# Pairing a minibinder with a transposase strand

An exposed β-strand offers backbone hydrogen bonds, but water can already satisfy them. A binder must replace that water while fitting its side chains among the neighboring polar and nonpolar groups. This was the problem that an IS200/IS605 family transposase from Calditrichota posed for a 64-residue minibinder.

Target sequence: MGHSYSRHYVHIVFATKYRRKLIHPGEMEAGLHAYMAGIINNRHGFAKKINGIADHIHILADLKRDTSVAALVQDVKSYSSRWVNRHYAVPGKFRWQEGYGVFSVNPMGVGRVVRYIERQKEHHRQIIFETEYVALLKKHRIQFDENDLWD

Starting binder: METKVTIAAETADRMLQAGIPFAAFVRGDGTADAVFEGMTQEEVLELLREFASEETIRKYVRFQ

The two are predicted to dock like this:
Amino acid sequence: MGHSYSRHYVHIVFATKYRRKLIHPGEMEAGLHAYMAGIINNRHGFAKKINGIADHIHILADLKRDTSVAALVQDVKSYSSRWVNRHYAVPGKFRWQEGYGVFSVNPMGVGRVVRYIERQKEHHRQIIFETEYVALLKKHRIQFDENDLWD
Amino acid sequence: METKVTIAAETADRMLQAGIPFAAFVRGDGTADAVFEGMTQEEVLELLREFASEETIRKYVRFQ
Repeated sequence: MGHSYSRHYVHIVFATKYRRKLIHPGEMEAGLHAYMAGIINNRHGFAKKINGIADHIHILADLKRDTSVAALVQDVKSYSSRWVNRHYAVPGKFRWQEGYGVFSVNPMGVGRVVRYIERQKEHHRQIIFETEYVALLKKHRIQFDENDLWD
Repeated sequence: METKVTIAAETADRMLQAGIPFAAFVRGDGTADAVFEGMTQEEVLELLREFASEETIRKYVRFQ
């Protein structure tokens, strides 16, 4: 497969189960993000940007043709939770929420999304993730039940 | 203008895989709440028929 393939960018967002603040800055966070990028790059496409804070992850991925977003998310969640639990003693085990947000990204808007994701730590000094996620869903006009977002 | 619709999660995935532009929240129960910009309900329904059987549409599709 050459470097030129169908360009399909998706912005994916999901949180730790119950929004537990389990992803610690430094070695743990850097290792987790690198591991997720490896999972994506190996099987699904290219992880253009991954960032987040203690309770959530933003992924911008450039998907290859024939890539299922559901399969990508399942692989990332499954292997990364196992990796965390193998390397760190997390009370009650580390788990992800069951659902996820997914947003098609126009190729002309990729740079803006990359910058948004890069600035996650700065962004969350000013607003909490719950406010950001609700705003993101509302910006894309997605109907949701707030009680189901975090389980 | 936008159309909001609940669809099967599998249908949402097939449409994303094909590069159809939309946004969704995918649940663990096999459904997704999707938003399509610039399309009427009739246009969305025709699009959905390209990616799901009539049975799947009848079972899962609910316009809002």

All structures and binding outcomes here were computed predictions, not measurements.

In the starting design, which served as the first running best, binder strand 2 paired with target Tyr100, Val102 and Ser104. Binder helix 1 lay against target Asp66 through Ala70, while strands 1 and 3 met target Arg141.

## Helix 1 and the paired strand

Introducing L16D severely compromised predicted affinity. Binder Leu16, in helix 1, had rested against target Val69 and Val102, its backbone hydrogen-bonded to His8. The mutant had no reliable bound structure, plausibly because burying a carboxylate beside valines is costly.

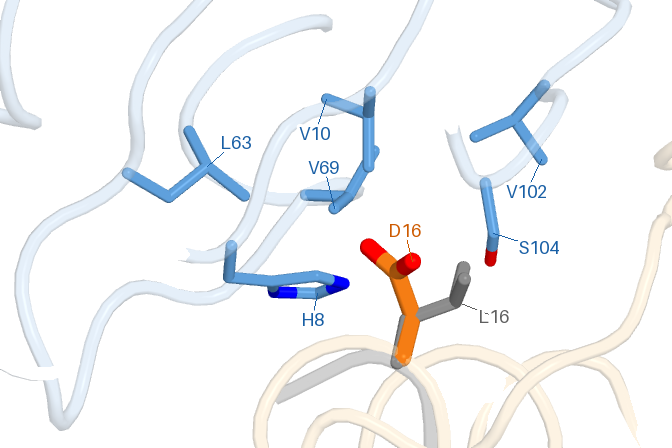
L16D laid onto the earlier design's pose, with the old side chain gray, the new one orange and target residues, including His8, Val69 and Val102, blue. Throughout, dashed lines are the polar contacts of just the one model drawn; a bond that most other predictions lack is treated as absent in the text.

The A24I change badly hurt predicted binding. Binder Ala24 had paired backbone to backbone with target Val102, and the mutant could not be placed with confidence. The bulky, branched isoleucine may have held the strands apart.

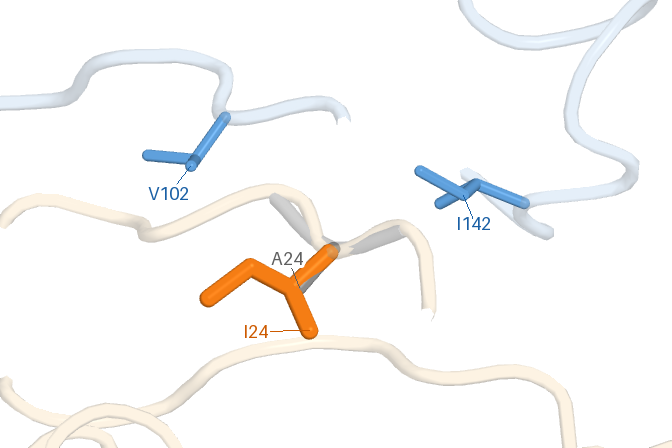
A24I with target Val102 and Ile142.

When I20Y+A24Y+V26L was introduced, the computed verdict was severe impairment. Binder Ile20, in a loop, had only grazed target Ser104, whereas Ala24 and Val26 had paired with target Val102 and Tyr100. No dependable complex emerged. Crowding was a possible cause, but no single mutation could be blamed.

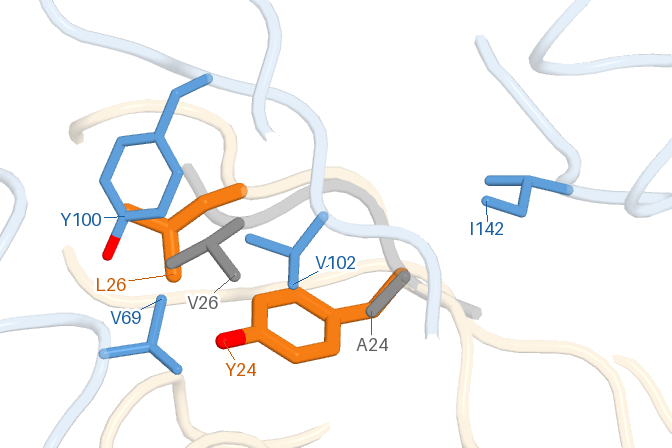
A24Y+V26L with target Val69, Tyr100, Val102 and Ile142.

The K4E+A24V+Q64N mutant, set against the running best, was a weaker predicted binder. Binder Glu4, in strand 1, still touched target Arg141, and both it and the terminal Asn64 gained hydrogen bonds to target Gln143. Binder Val24 kept its backbone pairing and now leaned on target Val102, while binder Phe25 reached target Ile142. These added contacts did not explain the decline.

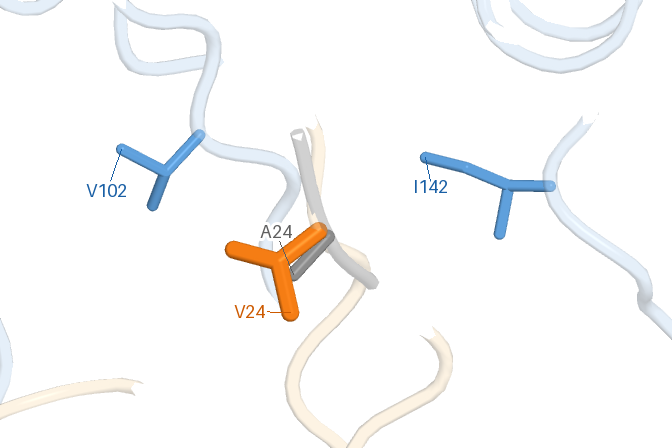
A24V with target Val102 and Ile142.

For K4R+G19E+A24S, the prediction was strong destabilization of binding. Binder Lys4 had lain against target Arg141, loop residue Gly19 had brushed target His8, and Ala24 had joined the strand pairing. The bound arrangement became uncertain. Serine adds little bulk, so its polarity or either accompanying mutation could have been responsible.

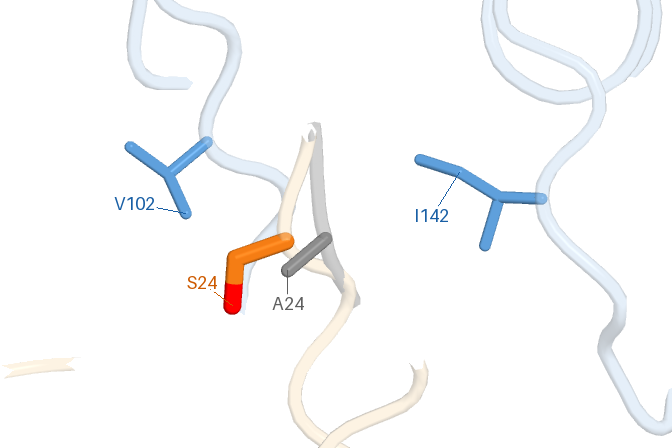
A24S laid onto the earlier design's pose, with target Val102 and Ile142.

## The start of a target helix and the neighboring sheet

Placed in the binder, D13M sharply reduced expected affinity. Binder Asp13, in helix 1, had hydrogen-bonded to target Ser68 and the backbone of Val69 and Ala70. A helix begins there, and its free amide groups would suit a carboxylate. Methionine probably could not replace those bonds, and no convincing complex was found.

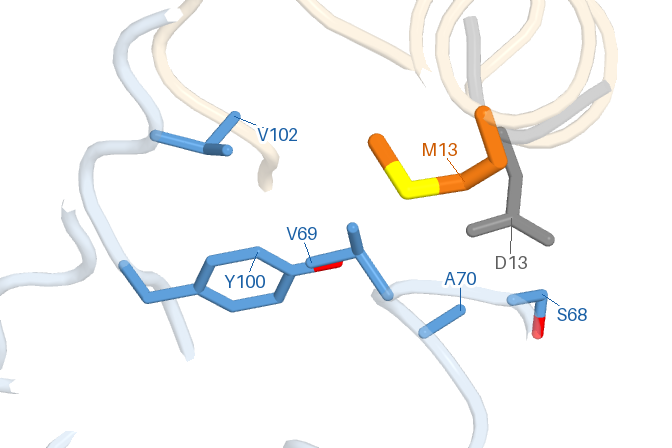
D13M with target Ser68, Val69 and Ala70.

The F22N change greatly harmed modelled binding. Binder Phe22 had hydrogen-bonded to target Ser104 through its backbone, which asparagine also has, so the contacts did not explain why the mutant lacked a trustworthy placement. Asparagine's polarity or low strand propensity may have unsettled strand 2.

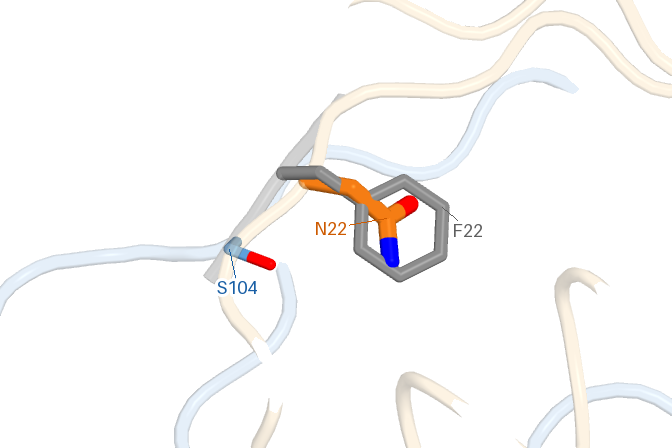
F22N with target Ser104.

With D13T introduced, the predicted result was a large impairment. Asp13's hydrogen bonds around target Ser68 gave way to an ill-defined complex. Threonine is small and polar, so the result suggested that this site needed aspartate's charge or geometry.

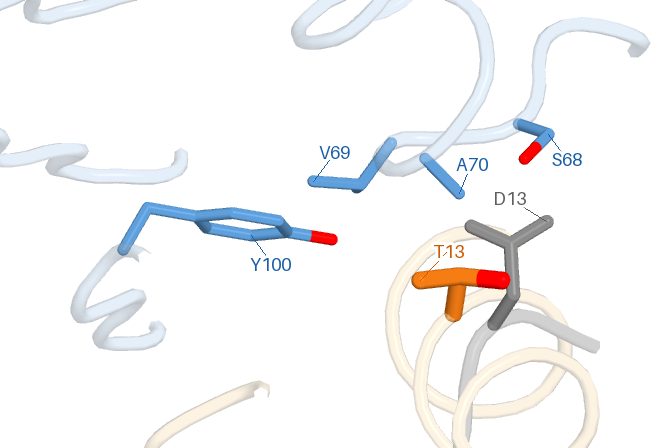
D13T with target Ser68, Val69, Ala70 and Tyr100.

Compared with the running best, D13Q+P21G+F25I was predicted to bind far more weakly. Besides removing Asp13, it replaced binder Pro21, a loop residue just reaching target Ser104, and Phe25, whose ring had nestled against target Gly99, Tyr100 and Leu149. Without a reliable structure, lost charge, added flexibility and lost aromatic packing all remained possible causes.

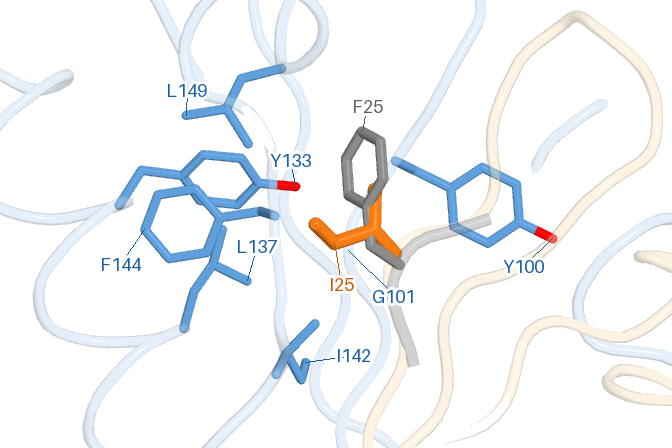
F25I with target Tyr100, Tyr133, Leu137 and Leu149.

The computed verdict on K4W+D13H+I20Y was strongly destabilizing. Aromatic rings replaced binder side chains near target Arg141, Ser68 and Ser104, respectively, and no clear binding mode remained. Losing Asp13 may have sufficed, as the single mutants suggested, but histidine was not tested alone.

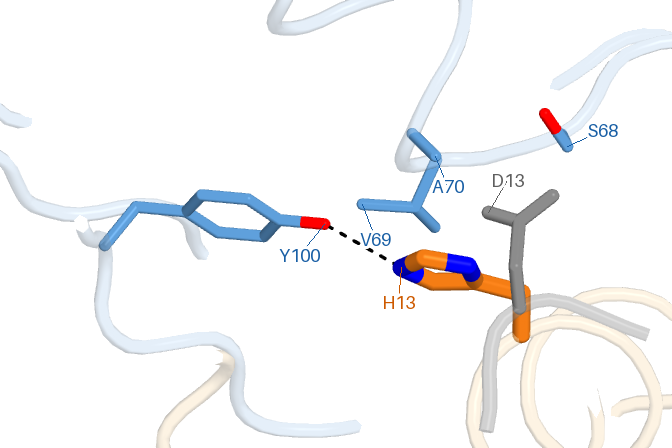
D13H with target Ser68, Val69, Ala70 and Tyr100.

## The two faces of the paired strand

Introducing G19L+A23M+V26W heavily compromised predicted affinity. Binder Gly19 had skimmed target His8, Ala23 had fitted against target Phe103, His140 and Ile142, and Val26 had rested on target Tyr100. Every replacement was larger, so crowding might explain why the mutant found no assured position.

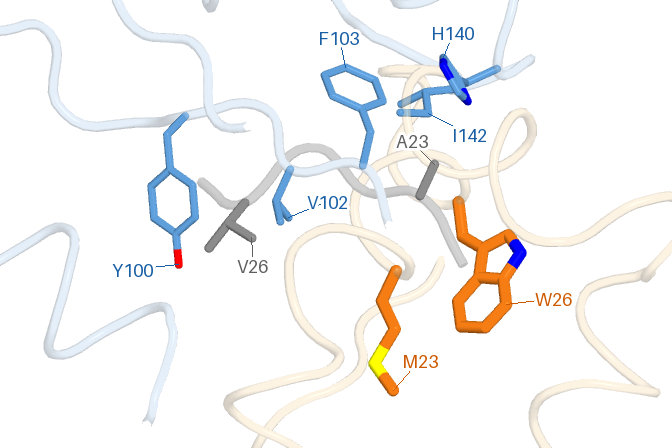
A23M+V26W laid onto the earlier design's pose, with target Tyr100, Phe103, His140 and Ile142.

The L16Q change helped predicted binding and became the running best. Binder Gln16 still touched target Val69, but lost leucine's contact with Val102 and the backbone hydrogen bond to His8. Those losses did not explain the gain. Taken with L16D, the result suggested that this position tolerated a neutral amide much better than a short, charged side chain.

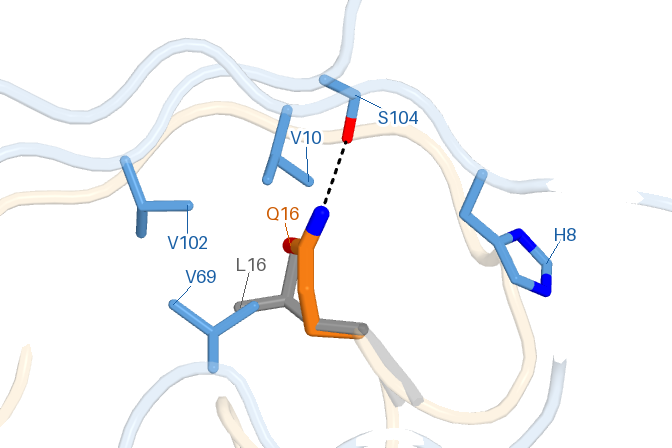
L16Q with target His8, Val69 and Val102.

When A18E+P21L+A23R was added to the Gln16 design, the forecast was severe impairment. Binder Ala18, in helix 1, had made no persistent target contact, and Pro21 very little. Arginine may have overfilled Ala23's niche beside target Phe103, His140 and Ile142, although the complex was too uncertain to tell and the mutations were not separated.

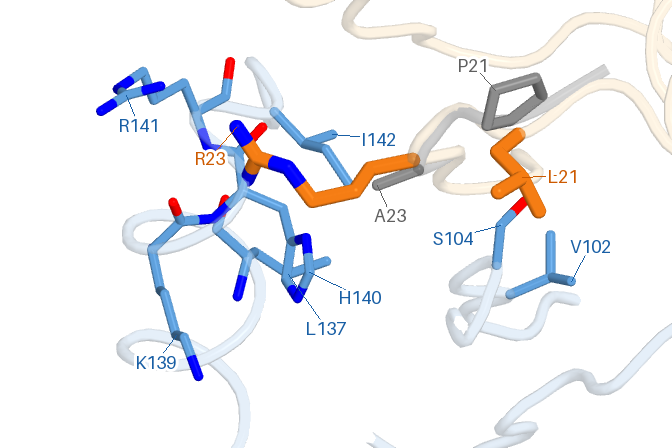
P21L+A23R laid onto the earlier design's pose, with target Ser104, His140 and Ile142.

The A23F+A24P+Q64D mutant was a far weaker predicted binder than the running best, with no credible bound structure. Binder Gln64 had scarcely met target Gln143, making the strand mutations likelier suspects. Phenylalanine could have crowded target His140, and proline lacks the amide hydrogen used in strand pairing, here with target Val102.

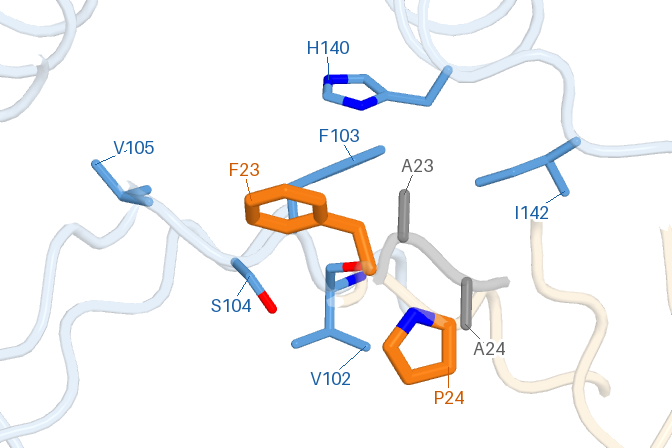
A23F+A24P laid onto the earlier design's pose, with target Val102, Phe103, His140 and Ile142.

## The aromatic positions of strand 2

For F22L, the computed verdict was roughly neutral, and the running best kept Phe22. Binder Leu22 preserved the backbone hydrogen bonds to target Ser104. Elsewhere, binder Gln17 gained a hydrogen bond to the backbone of target Asp66, and binder Phe25 lost contact with target Gly99. Alongside F22N, this suggested that hydrophobic character mattered more here than a ring.

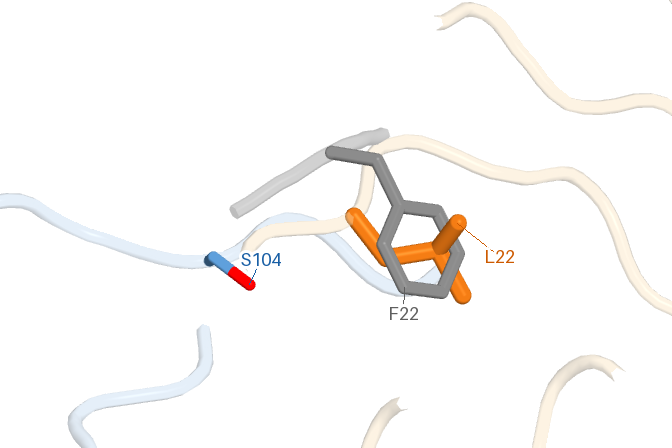
F22L with target Ser104.

Introduced together, Q16L+F22L+F25Y greatly improved predicted affinity and became the running best. Restored binder Leu16 regained its contacts with target His8 and Val102, Leu22 kept the pairing with target Ser104, and Gln17 again bonded to target Asp66. Like phenylalanine, binder Tyr25 lay against target Gly99, Tyr100, Tyr133 and Leu149. It lost contact with target Leu137 but added hydrogen bonds to Gln97 and the Leu149 backbone. A hydroxyl finding partners at the pocket's rim was a plausible source of the gain, though F25Y was never tested alone.

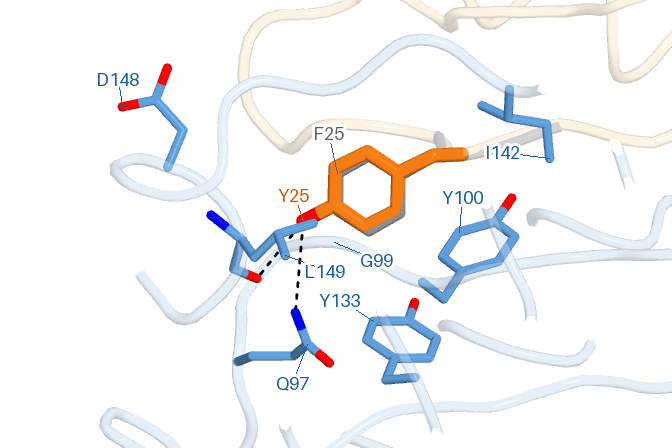
F25Y with target Gln97, Gly99, Tyr100, Tyr133 and Leu149.

## The whole interface

That mutant was the best design overall. With Leu16 restored, it differed from the start only by F22L+F25Y and was predicted to bind far better, through a confidently modelled interface.

Final binder: METKVTIAAETADRMLQAGIPLAAYVRGDGTADAVFEGMTQEEVLELLREFASEETIRKYVRFQ

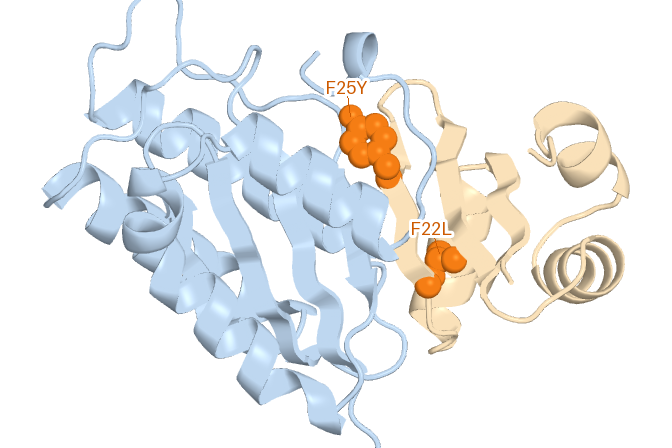
The final complex, with the target pale blue, the binder pale orange and the F22L+F25Y side chains as orange spheres.

The predictions favored a binder strand whose positions 22, 24 and 26 paired with target Ser104, Val102 and Tyr100, together with binder Asp13 at the start of the target helix. Along that strand, they favored phenylalanine or leucine at 22 and alanine at 24. Ala23, Tyr25 and Val26 were supported only by combined mutations, which pointed to compact side chains at 23 and 26 and a hydrogen-bonding ring at 25. Binder position 16 accepted leucine or glutamine. The salt bridge from binder Glu2 to target Arg141 persisted but went untested.

The predictions disfavored replacing Asp13, putting aspartate at 16 or asparagine at 22, and enlarging Ala24. Less directly, they also argued against bulk at 23 or 26 and against serine or proline at 24.